Walking an antibody Fv through candidate edits against the bacterial ribosomal protein bS16

The target was small ribosomal subunit protein bS16, from bacteria.

Target sequence: MVKIRLKRMGKKRKPFYHVVVADARTARDGKIIDKVGTYDPMTTPSTINIDLEKVTTWIKNGAKPTETAKKLIDIAEKAGK

Starting antibody Fv (VH, then VL; residues numbered sequentially along each chain): VH: QVQLQQPGTDLVKPGASVKLSCKASGYAIILAFIHWVKQRPGQGLEWIGNILGIDNTINQNEKFKNKATLTVDKSSSTAYMHLSSLTSEDSAVYYCAIWFDDSSYWGQGTTLTVSS VL: DIVMTQSQKFMSTSVGDRVSVTCKASQNINSYVAWYQQKPGQSPKALIYSASTRASGVPDRFTGSGSGTDFTLTISDVQSEDLTEYFCEQNYNGRYTFGGGTKLEIK

A model of the two together, with the target as the first chain:
Amino acid sequence: MVKIRLKRMGKKRKPFYHVVVADARTARDGKIIDKVGTYDPMTTPSTINIDLEKVTTWIKNGAKPTETAKKLIDIAEKAGK
Amino acid sequence: QVQLQQPGTDLVKPGASVKLSCKASGYAIILAFIHWVKQRPGQGLEWIGNILGIDNTINQNEKFKNKATLTVDKSSSTAYMHLSSLTSEDSAVYYCAIWFDDSSYWGQGTTLTVSS
Amino acid sequence: DIVMTQSQKFMSTSVGDRVSVTCKASQNINSYVAWYQQKPGQSPKALIYSASTRASGVPDRFTGSGSGTDFTLTISDVQSEDLTEYFCEQNYNGRYTFGGGTKLEIK
Repeated sequence: MVKIRLKRMGKKRKPFYHVVVADARTARDGKIIDKVGTYDPMTTPSTINIDLEKVTTWIKNGAKPTETAKKLIDIAEKAGK
Repeated sequence: QVQLQQPGTDLVKPGASVKLSCKASGYAIILAFIHWVKQRPGQGLEWIGNILGIDNTINQNEKFKNKATLTVDKSSSTAYMHLSSLTSEDSAVYYCAIWFDDSSYWGQGTTLTVSS
Repeated sequence: DIVMTQSQKFMSTSVGDRVSVTCKASQNINSYVAWYQQKPGQSPKALIYSASTRASGVPDRFTGSGSGTDFTLTISDVQSEDLTEYFCEQNYNGRYTFGGGTKLEIK
């Protein structure tokens, strides 16, 4: 099963996330299939960059977003980004 | 849309502890840092700290290290700030706030009165 | 900690005037500054972020400028509802610091 999830890339106290497509059987720090965006919670306001075309394609192909990834995707869709 | 709900007032005695709540609704609750800000009457804003619901990352003003403890309950979408060993210096309005999508969202504030 | 200094606690102005509120950082913080308005008995409201970008729904008469250590919030064509308090805030290093505030009063 293929998931769309957040992968933490930042340091302690400096979180930064990649939004990635990965096999659900892969460890959270394991190999990714594709990168579809970024999320920087440290900026004011938070910075969300989602490639909605990639995300739409992966979902149509059966990828399942985690709850957190879905919230980011929903926000990006509302903003038209 | 994002909304932050805080109780309006709380009256406590010196030496006690209190747990202030900030219930968030909308898409950004666990994704954004939830900030806590103190404002004494007639005075400016003082940042206490923040917490990120995704991974419990906490950043805190060292002045409040031994005064305030920040937590998040993801299941209820509620951030908490526990204030210990209360004195009259802790009497203030306490806000929770987030920055999201080109704007900030603030609770209405909880007015804490510490009085004998 | 990065100290944000608003050297003027009070400023007098009139409706229709142009007024500038200043804020100085104790070190270079690039453009990581926000400005807030706070009316009596209300929560703060964001006006400006990233030194010069208006927050959503903020009128064009509010402009922010500066970078490095010196920042300015300018209000053109002051309205009666603008006669309230303004705070700058740095967010450069994941630790947040507010300025002491500047109250705009009627002349």

A structure prediction model produced every structure and every binding outcome described here; none was measured in a laboratory.

The first candidate carried two edits in CDR-H1 of the heavy chain, VH A28P and VH A32P. In the starting design, Ala28 had no lasting contact with the target, and Ala32 made only a marginal one with target Tyr39. Together the two prolines were predicted to be very helpful: the candidate came out far ahead of the start, so both edits were carried forward into a new baseline. In the new model, Pro28 rested against target Lys71, while Pro32 kept the same slight touch on Tyr39. Nearby, VH Ile30 gained packing on target Thr68, and VH Phe100 gave up its contact with target Ile48. Proline offers more nonpolar surface than alanine, which may have helped at position 28, but the edits were never separated, so the gain belongs to the pair.

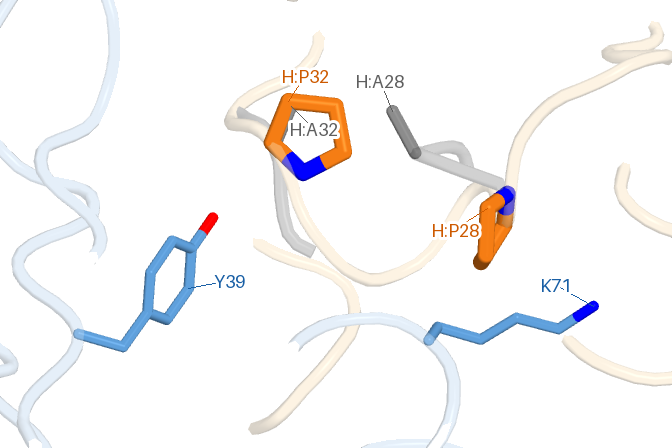
Close-up of VH A28P and A32P, with the old binder laid onto the new pose; old side chains are gray, new ones orange, and target residues Tyr39 and Lys71 blue. In every panel, a dashed line is a polar contact in that particular model; a bond that most other predictions lack is treated as absent in the text.

The next candidate moved to the light chain, with VL I29V in CDR-L1 and VL N93D in CDR-L3. Neither Ile29 nor Asn93 had a steady contact with the target in the baseline. The candidate ranked worse in the prediction, and the baseline was kept. Val29 still touched nothing on the target, but Asp93 formed a salt bridge with target Lys14, and VH Leu31 gained packing on target Lys71. On paper these are gains, so the contacts do not explain the decline. A new salt bridge, even between well-matched charges, did not guarantee a better prediction.

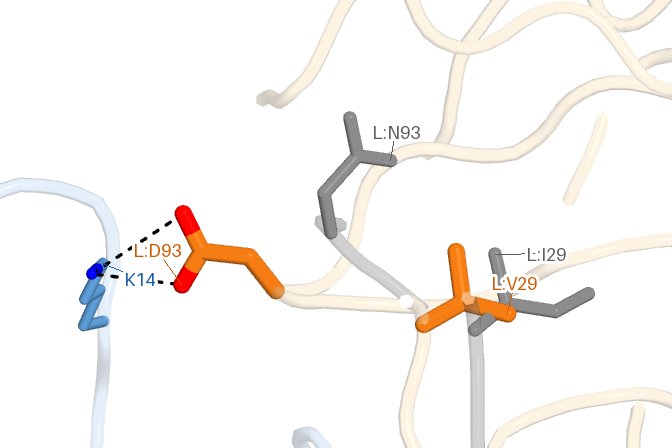
Close-up of VL N93D and I29V, with target residue Lys14 drawn.

A single edit in CDR-H2 followed: VH L52E. In the baseline, Leu52 packed against two target prolines, Pro15 and Pro41. The predicted effect of replacing it was strongly negative, and the edit was dropped. Glu52 turned to target Tyr17, packing on it and forming a hydrogen bond with it, but the contacts with both prolines were gone. The likely reason is that a charged side chain is a poor replacement for a greasy one beside two nonpolar prolines, and one hydrogen bond did not make up the difference.

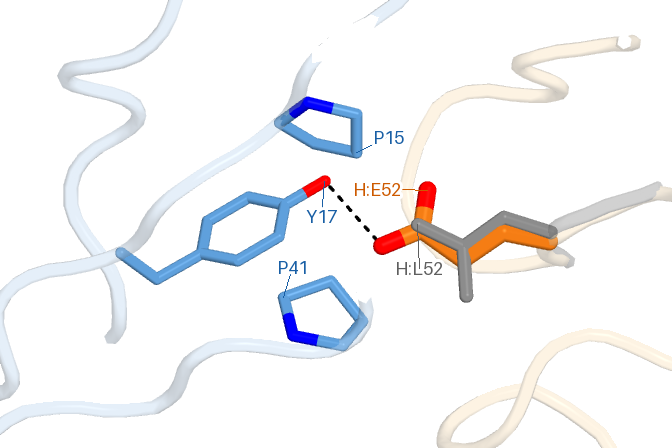
Close-up of VH L52E, with target residues Pro15, Tyr17 and Pro41 drawn.

Also in CDR-H2, the next candidate tested VH D55H. Asp55 made a salt bridge with target Arg8 and a hydrogen bond with target Tyr17. Swapping it for histidine was predicted to be harmless, neither better nor worse to any meaningful degree, so the baseline stayed as it was. His55 lost the salt bridge but kept the hydrogen bond to Tyr17, and it packed on both Arg8 and Tyr17. Elsewhere the changes went both ways. The backbone of VH Gly26 gained a hydrogen bond to target Lys71, and Leu31 gained packing on Thr68 and Lys71. Meanwhile VH Ile54 lost its contact with Tyr39, and VH Thr57 lost its contacts with Arg13 and Pro15. Histidine is polar and can still form hydrogen bonds, which may be why it was tolerated.

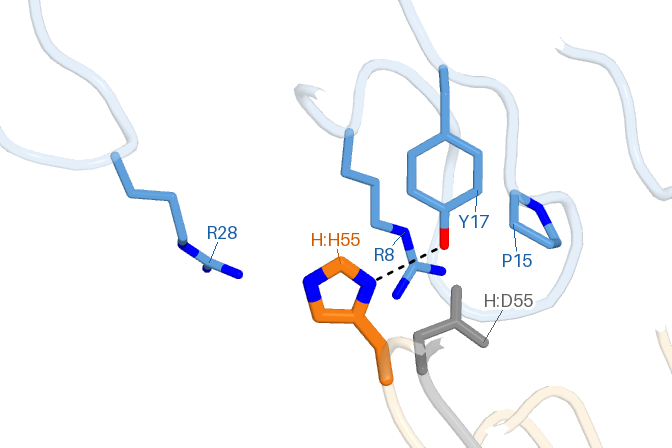
Close-up of VH D55H, with target residues Arg8, Pro15, Tyr17 and Arg28 drawn.

Two CDR3 loops changed together in the next candidate: VH F100D in CDR-H3 and VL Y96N in CDR-L3. In the baseline, Phe100 packed on target Ile75, while VL Tyr96 only grazed target Met42 and Thr44. This candidate came out far behind in the prediction, and neither edit was kept. The model could not settle on a reliable placement for the variant, so there are no new contacts to interpret. Putting a negative charge where an aromatic ring had sat against an isoleucine is a plausible cause, although the light-chain edit may have contributed.

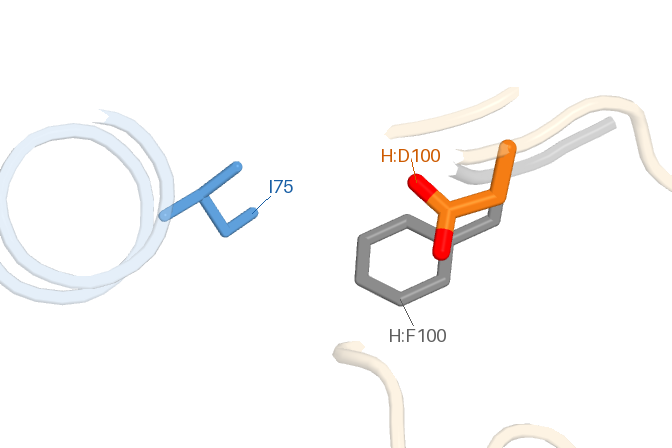
Close-up of VH F100D, with target residue Ile75 drawn.

VH L31M, in CDR-H1, was paired with VL Y49I, a framework position. Leu31 packed on target Tyr39 and Leu72, and its backbone formed a hydrogen bond with Tyr39. VL Tyr49 packed on target Pro45. The pair was expected to hurt badly, and the baseline was unchanged. Once more the modelled complex was too uncertain to read contacts from. Both new residues are nonpolar, so loss of greasy character does not account for the result, and the data cannot say which edit mattered more.

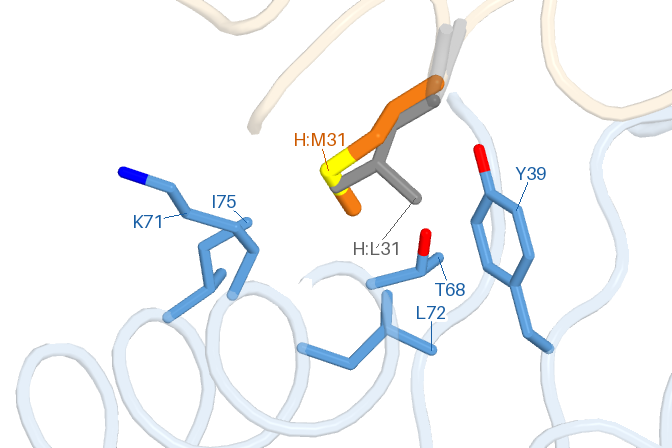
Close-up of VH L31M, with target residues Tyr39, Thr68, Lys71, Leu72 and Ile75 drawn.

Position 31 was changed again in the next candidate, this time as VH L31R together with VH Y27F, both in CDR-H1. Tyr27 had no steady contact with the target, whereas Leu31 made the Tyr39 and Leu72 contacts just described. The prediction ranked this candidate far worse, and the baseline held. No dependable pose emerged. Y27F removes only a hydroxyl group, while L31R brings a positive charge into a region that includes target Lys71. Repulsion between like charges is therefore a reasonable suspicion, but not one this pair can prove.

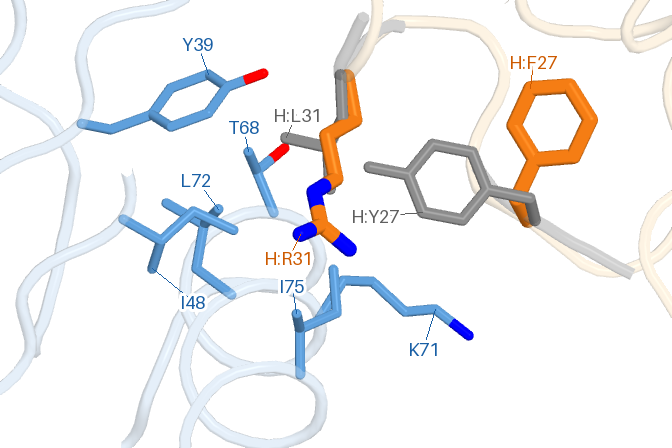
Close-up of VH L31R and Y27F, with the variant laid onto the earlier design's pose and target residues Tyr39, Ile48, Thr68, Lys71, Leu72 and Ile75 drawn.

In CDR-H3, the next candidate combined VH W99T with VH D102Y. Trp99 packed on target Thr44 and Pro45, and Asp102 made only slight contact with Pro45. The combination ranked worse than the baseline and was set aside. Thr99 held on to Pro45 but lost Thr44, while Tyr102 now packed on Pro45. VL Tyr49 shifted the other way, trading Pro45 for Thr44. Threonine has much less surface to offer than tryptophan, and the added tyrosine apparently did not compensate, though the two effects were not tested apart.

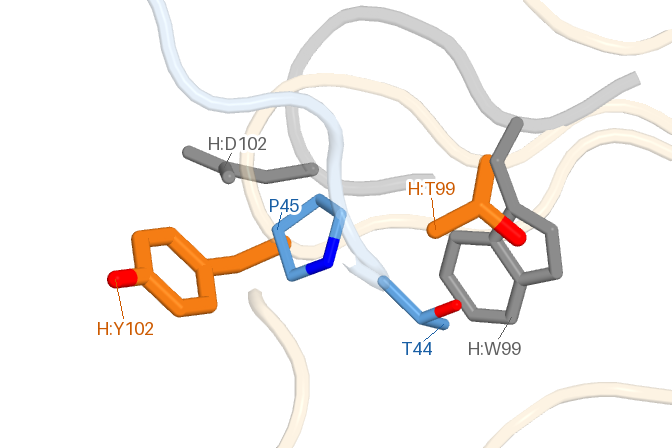
Close-up of VH W99T and D102Y, with target residues Thr44 and Pro45 drawn.

The light chain came up next with VL G94H in CDR-L3. Gly94 barely reached target Met42. The edit made no real difference to the predicted ranking, so glycine stayed in the baseline. His94 did make more of the position, packing on Met42 and forming a hydrogen bond to its backbone. Glycine has no side chain, so new contacts were to be expected from histidine; the contacts do not show why they brought no predicted benefit.

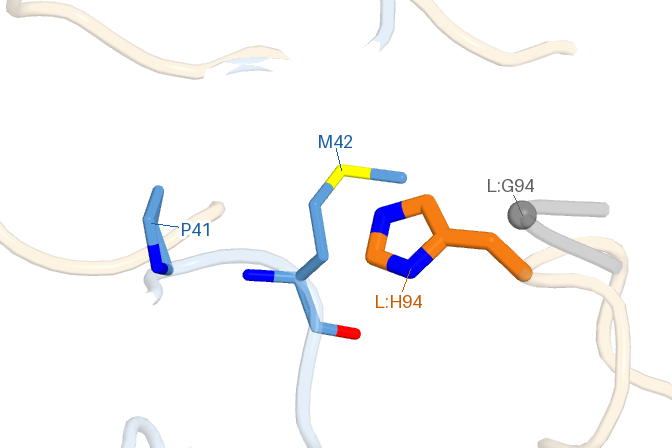
Close-up of VL G94H, with target residues Pro41 and Met42 drawn.

Another candidate joined VH L31V, in CDR-H1, with VL R95L, in CDR-L3. Leu31 still had its backbone hydrogen bond to Tyr39 and its packing on Tyr39 and Leu72. VL Arg95 sat close to target Arg13, a pairing of like charges. The candidate ranked worse, and the baseline was retained. Val31 kept every one of the listed leucine contacts, and Leu95 had no steady contact with the target. Valine is smaller than leucine and may have filled the site less well, but that is a guess. What can be said is that removing the apparent clash of charges at VL position 95 did not rescue this pair.

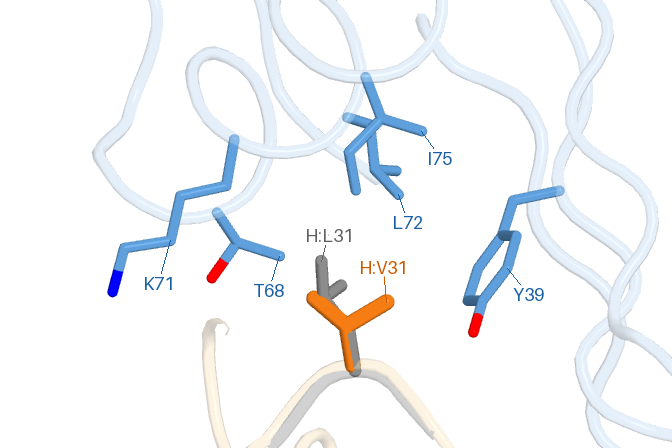
Close-up of VH L31V, with target residues Tyr39, Thr68, Lys71, Leu72 and Ile75 drawn.

VH position 55 returned as a single edit, VH D55L. As before, Asp55 supplied the salt bridge with Arg8 and the hydrogen bond with Tyr17. The leucine version was predicted to be very harmful and went no further. The model gave no trustworthy pose for it. Leucine's side chain can form neither a salt bridge nor a hydrogen bond. Histidine, which kept the bond to Tyr17, had been tolerated here, so the site seems to need a polar side chain.

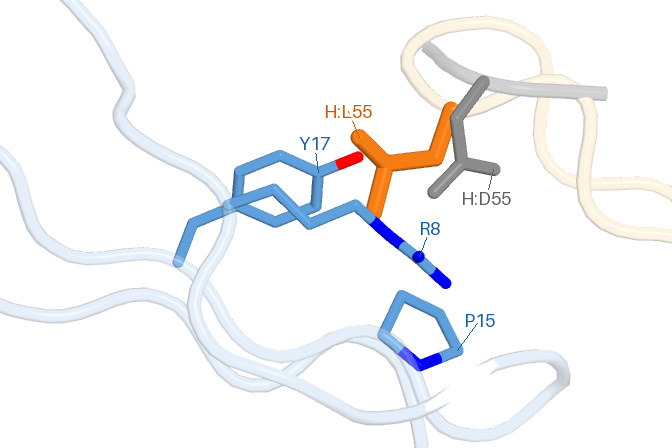
Close-up of VH D55L, with the variant laid onto the earlier design's pose and target residues Arg8, Pro15 and Tyr17 drawn.

The next pair was VH I30L in CDR-H1 and VH W99E in CDR-H3. Ile30 packed on target Thr68, and Trp99 on Thr44 and Pro45. This candidate fell far behind in the prediction, leaving the baseline in place, and the modelled placement was again unreliable. I30L is a mild change between two greasy residues of the same size. W99E swaps a large aromatic surface for a charge, which makes it the likelier culprit, though the pair was not split.

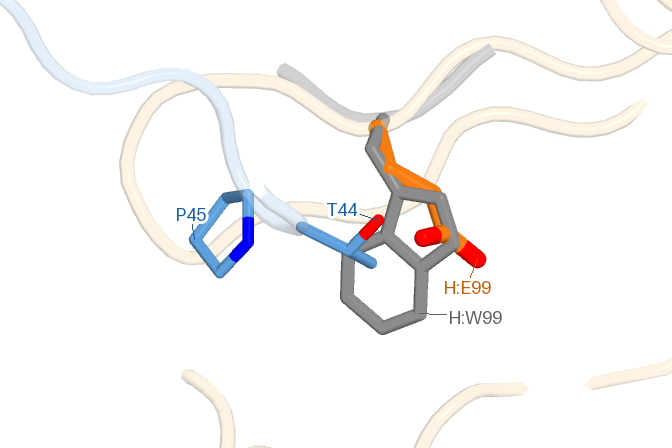
Close-up of VH W99E, with target residues Thr44 and Pro45 drawn.

A lone edit in CDR-H1 came next: VH Y27L. In the baseline, Tyr27 had no steady contact with the target. The candidate came out ahead, and Y27L joined the two prolines in a new baseline. Leu27 packed on target Lys71, and the backbone of neighboring Gly26 formed a hydrogen bond with the same lysine. Pro28 also gained packing on target Glu67 and Thr68, while Ile54 lost its contact with Tyr39. A likely reason is that leucine's nonpolar side chain suits the carbon chain of the lysine.

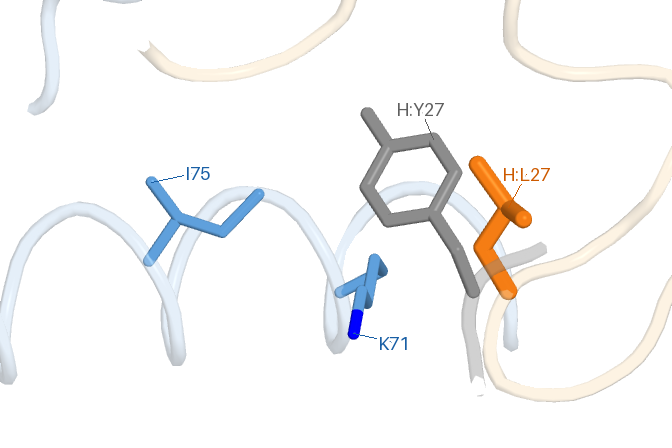
Close-up of VH Y27L, with target residues Lys71 and Ile75 drawn.

VH S103A, in CDR-H3, was tried on this new baseline. Ser103 had no steady contact with the target. The prediction barely registered the edit, and the baseline did not change. Ala103 also touched nothing, and the only noted difference was that Phe100 lost its packing on target Ser46. A small change at a residue away from the target would be expected to matter little.

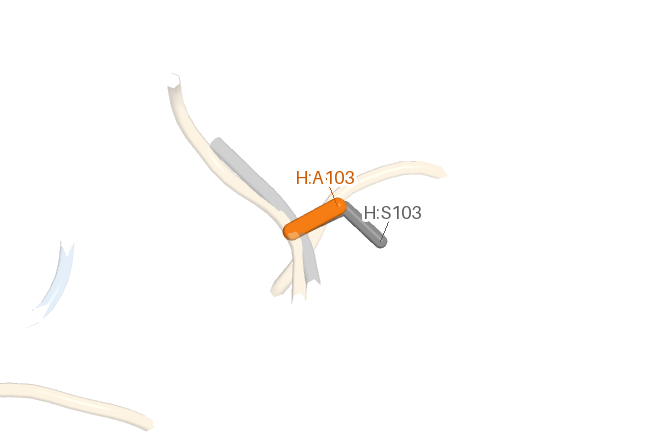
Close-up of VH S103A, where no target residue is near enough to be drawn.

Phe100 itself was edited next, as VH F100I. In this baseline the ring packed on a broad patch of the target: Tyr39, Ser46, Ile48, Lys71, Leu72 and Ile75. Even so, isoleucine ranked about level with phenylalanine, and the baseline was kept. Ile100 packed only on Ile48 and Ile75. Keeping a nonpolar side chain against those two isoleucines may have been enough, which also fits the poor showing of the pair that included aspartate here.

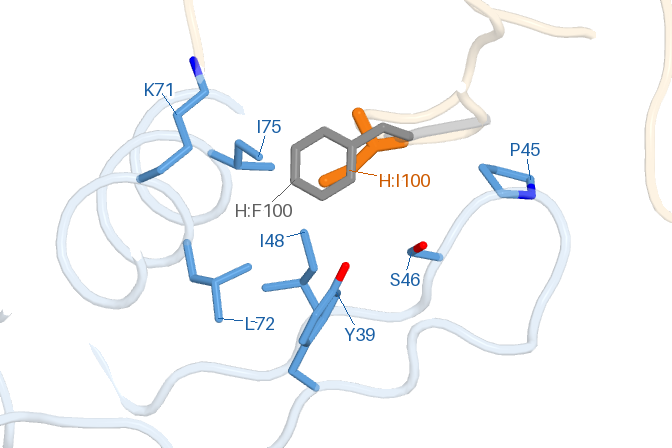
Close-up of VH F100I, with target residues Tyr39, Pro45, Ser46, Ile48, Lys71, Leu72 and Ile75 drawn.

The next candidate made two edits in CDR-L3, VL N91H and VL Y96R. Asn91 packed on target Thr44, and Tyr96 formed a hydrogen bond with the same residue. The predicted effect was positive, and both edits were carried forward. His91 still packed on Thr44, and Arg96 still formed a hydrogen bond with it. Away from the edits, the backbone of VH Asp101 gained a hydrogen bond to target Ser46, while Phe100 lost its packing there. The direct contacts are nearly the same as before, so they do not explain the gain, and the credit stays with the pair.

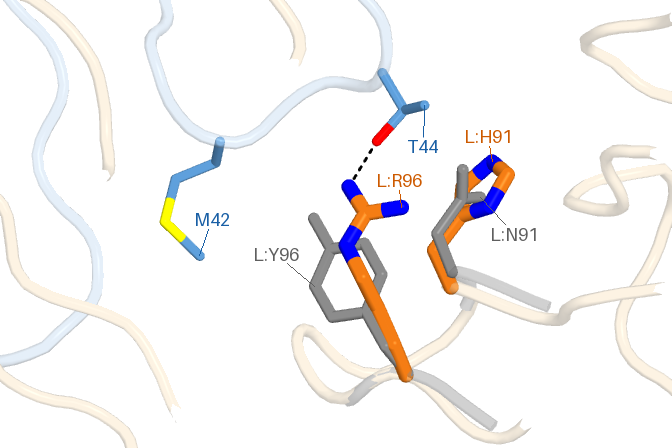
Close-up of VL Y96R and N91H, with target residues Met42 and Thr44 drawn.

That candidate was the best overall, predicted to be far better than the start. It carries VH Y27L, A28P and A32P and VL N91H and Y96R.

Best design (VH, then VL): VH: QVQLQQPGTDLVKPGASVKLSCKASGLPIILPFIHWVKQRPGQGLEWIGNILGIDNTINQNEKFKNKATLTVDKSSSTAYMHLSSLTSEDSAVYYCAIWFDDSSYWGQGTTLTVSS VL: DIVMTQSQKFMSTSVGDRVSVTCKASQNINSYVAWYQQKPGQSPKALIYSASTRASGVPDRFTGSGSGTDFTLTISDVQSEDLTEYFCEQHYNGRRTFGGGTKLEIK

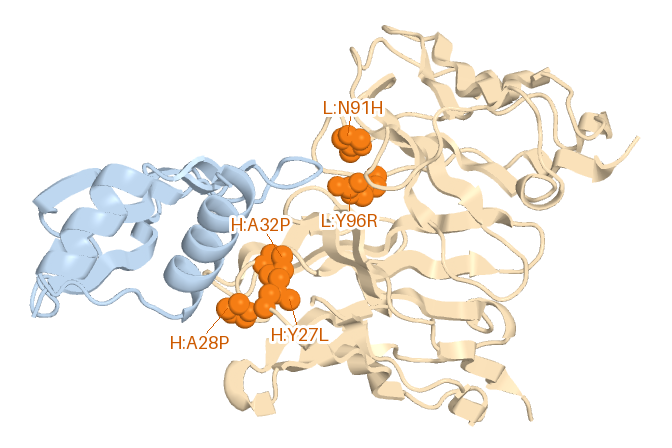
The whole final complex, with the target in pale blue, the binder in pale orange, and the side chains that differ from the start shown as orange spheres.

Taken together, the predictions favor a mostly nonpolar heavy-chain surface with one well-placed polar anchor. In CDR-H2, VH position 52 wants a greasy side chain against target Pro15 and Pro41, and glutamate should be avoided. Position 55 wants a polar side chain that can reach Tyr17: aspartate, which also pairs with Arg8, or histidine, but not leucine.

In CDR-H1, leucine at position 27 and, as part of a pair, proline at 28 are favored beside Lys71. Leucine is the safest choice at 31, since methionine, arginine and valine all appeared in losing candidates, though always with a second edit.

In CDR-H3, position 100 wants a nonpolar side chain near Ile48 and Ile75, and either phenylalanine or isoleucine serves. Tryptophan is favored at 99, near Thr44 and Pro45; threonine and glutamate both came out behind, again in pairs.

The light chain plays a supporting part around Thr44 and Pro45, where histidine at 91 and arginine at 96 are favored together. Tyrosine at 49 is best left alone, although its one replacement was never tested by itself. Finally, extra contacts are not a goal in themselves: VL N93D and VL G94H both added some, and neither candidate was predicted to improve.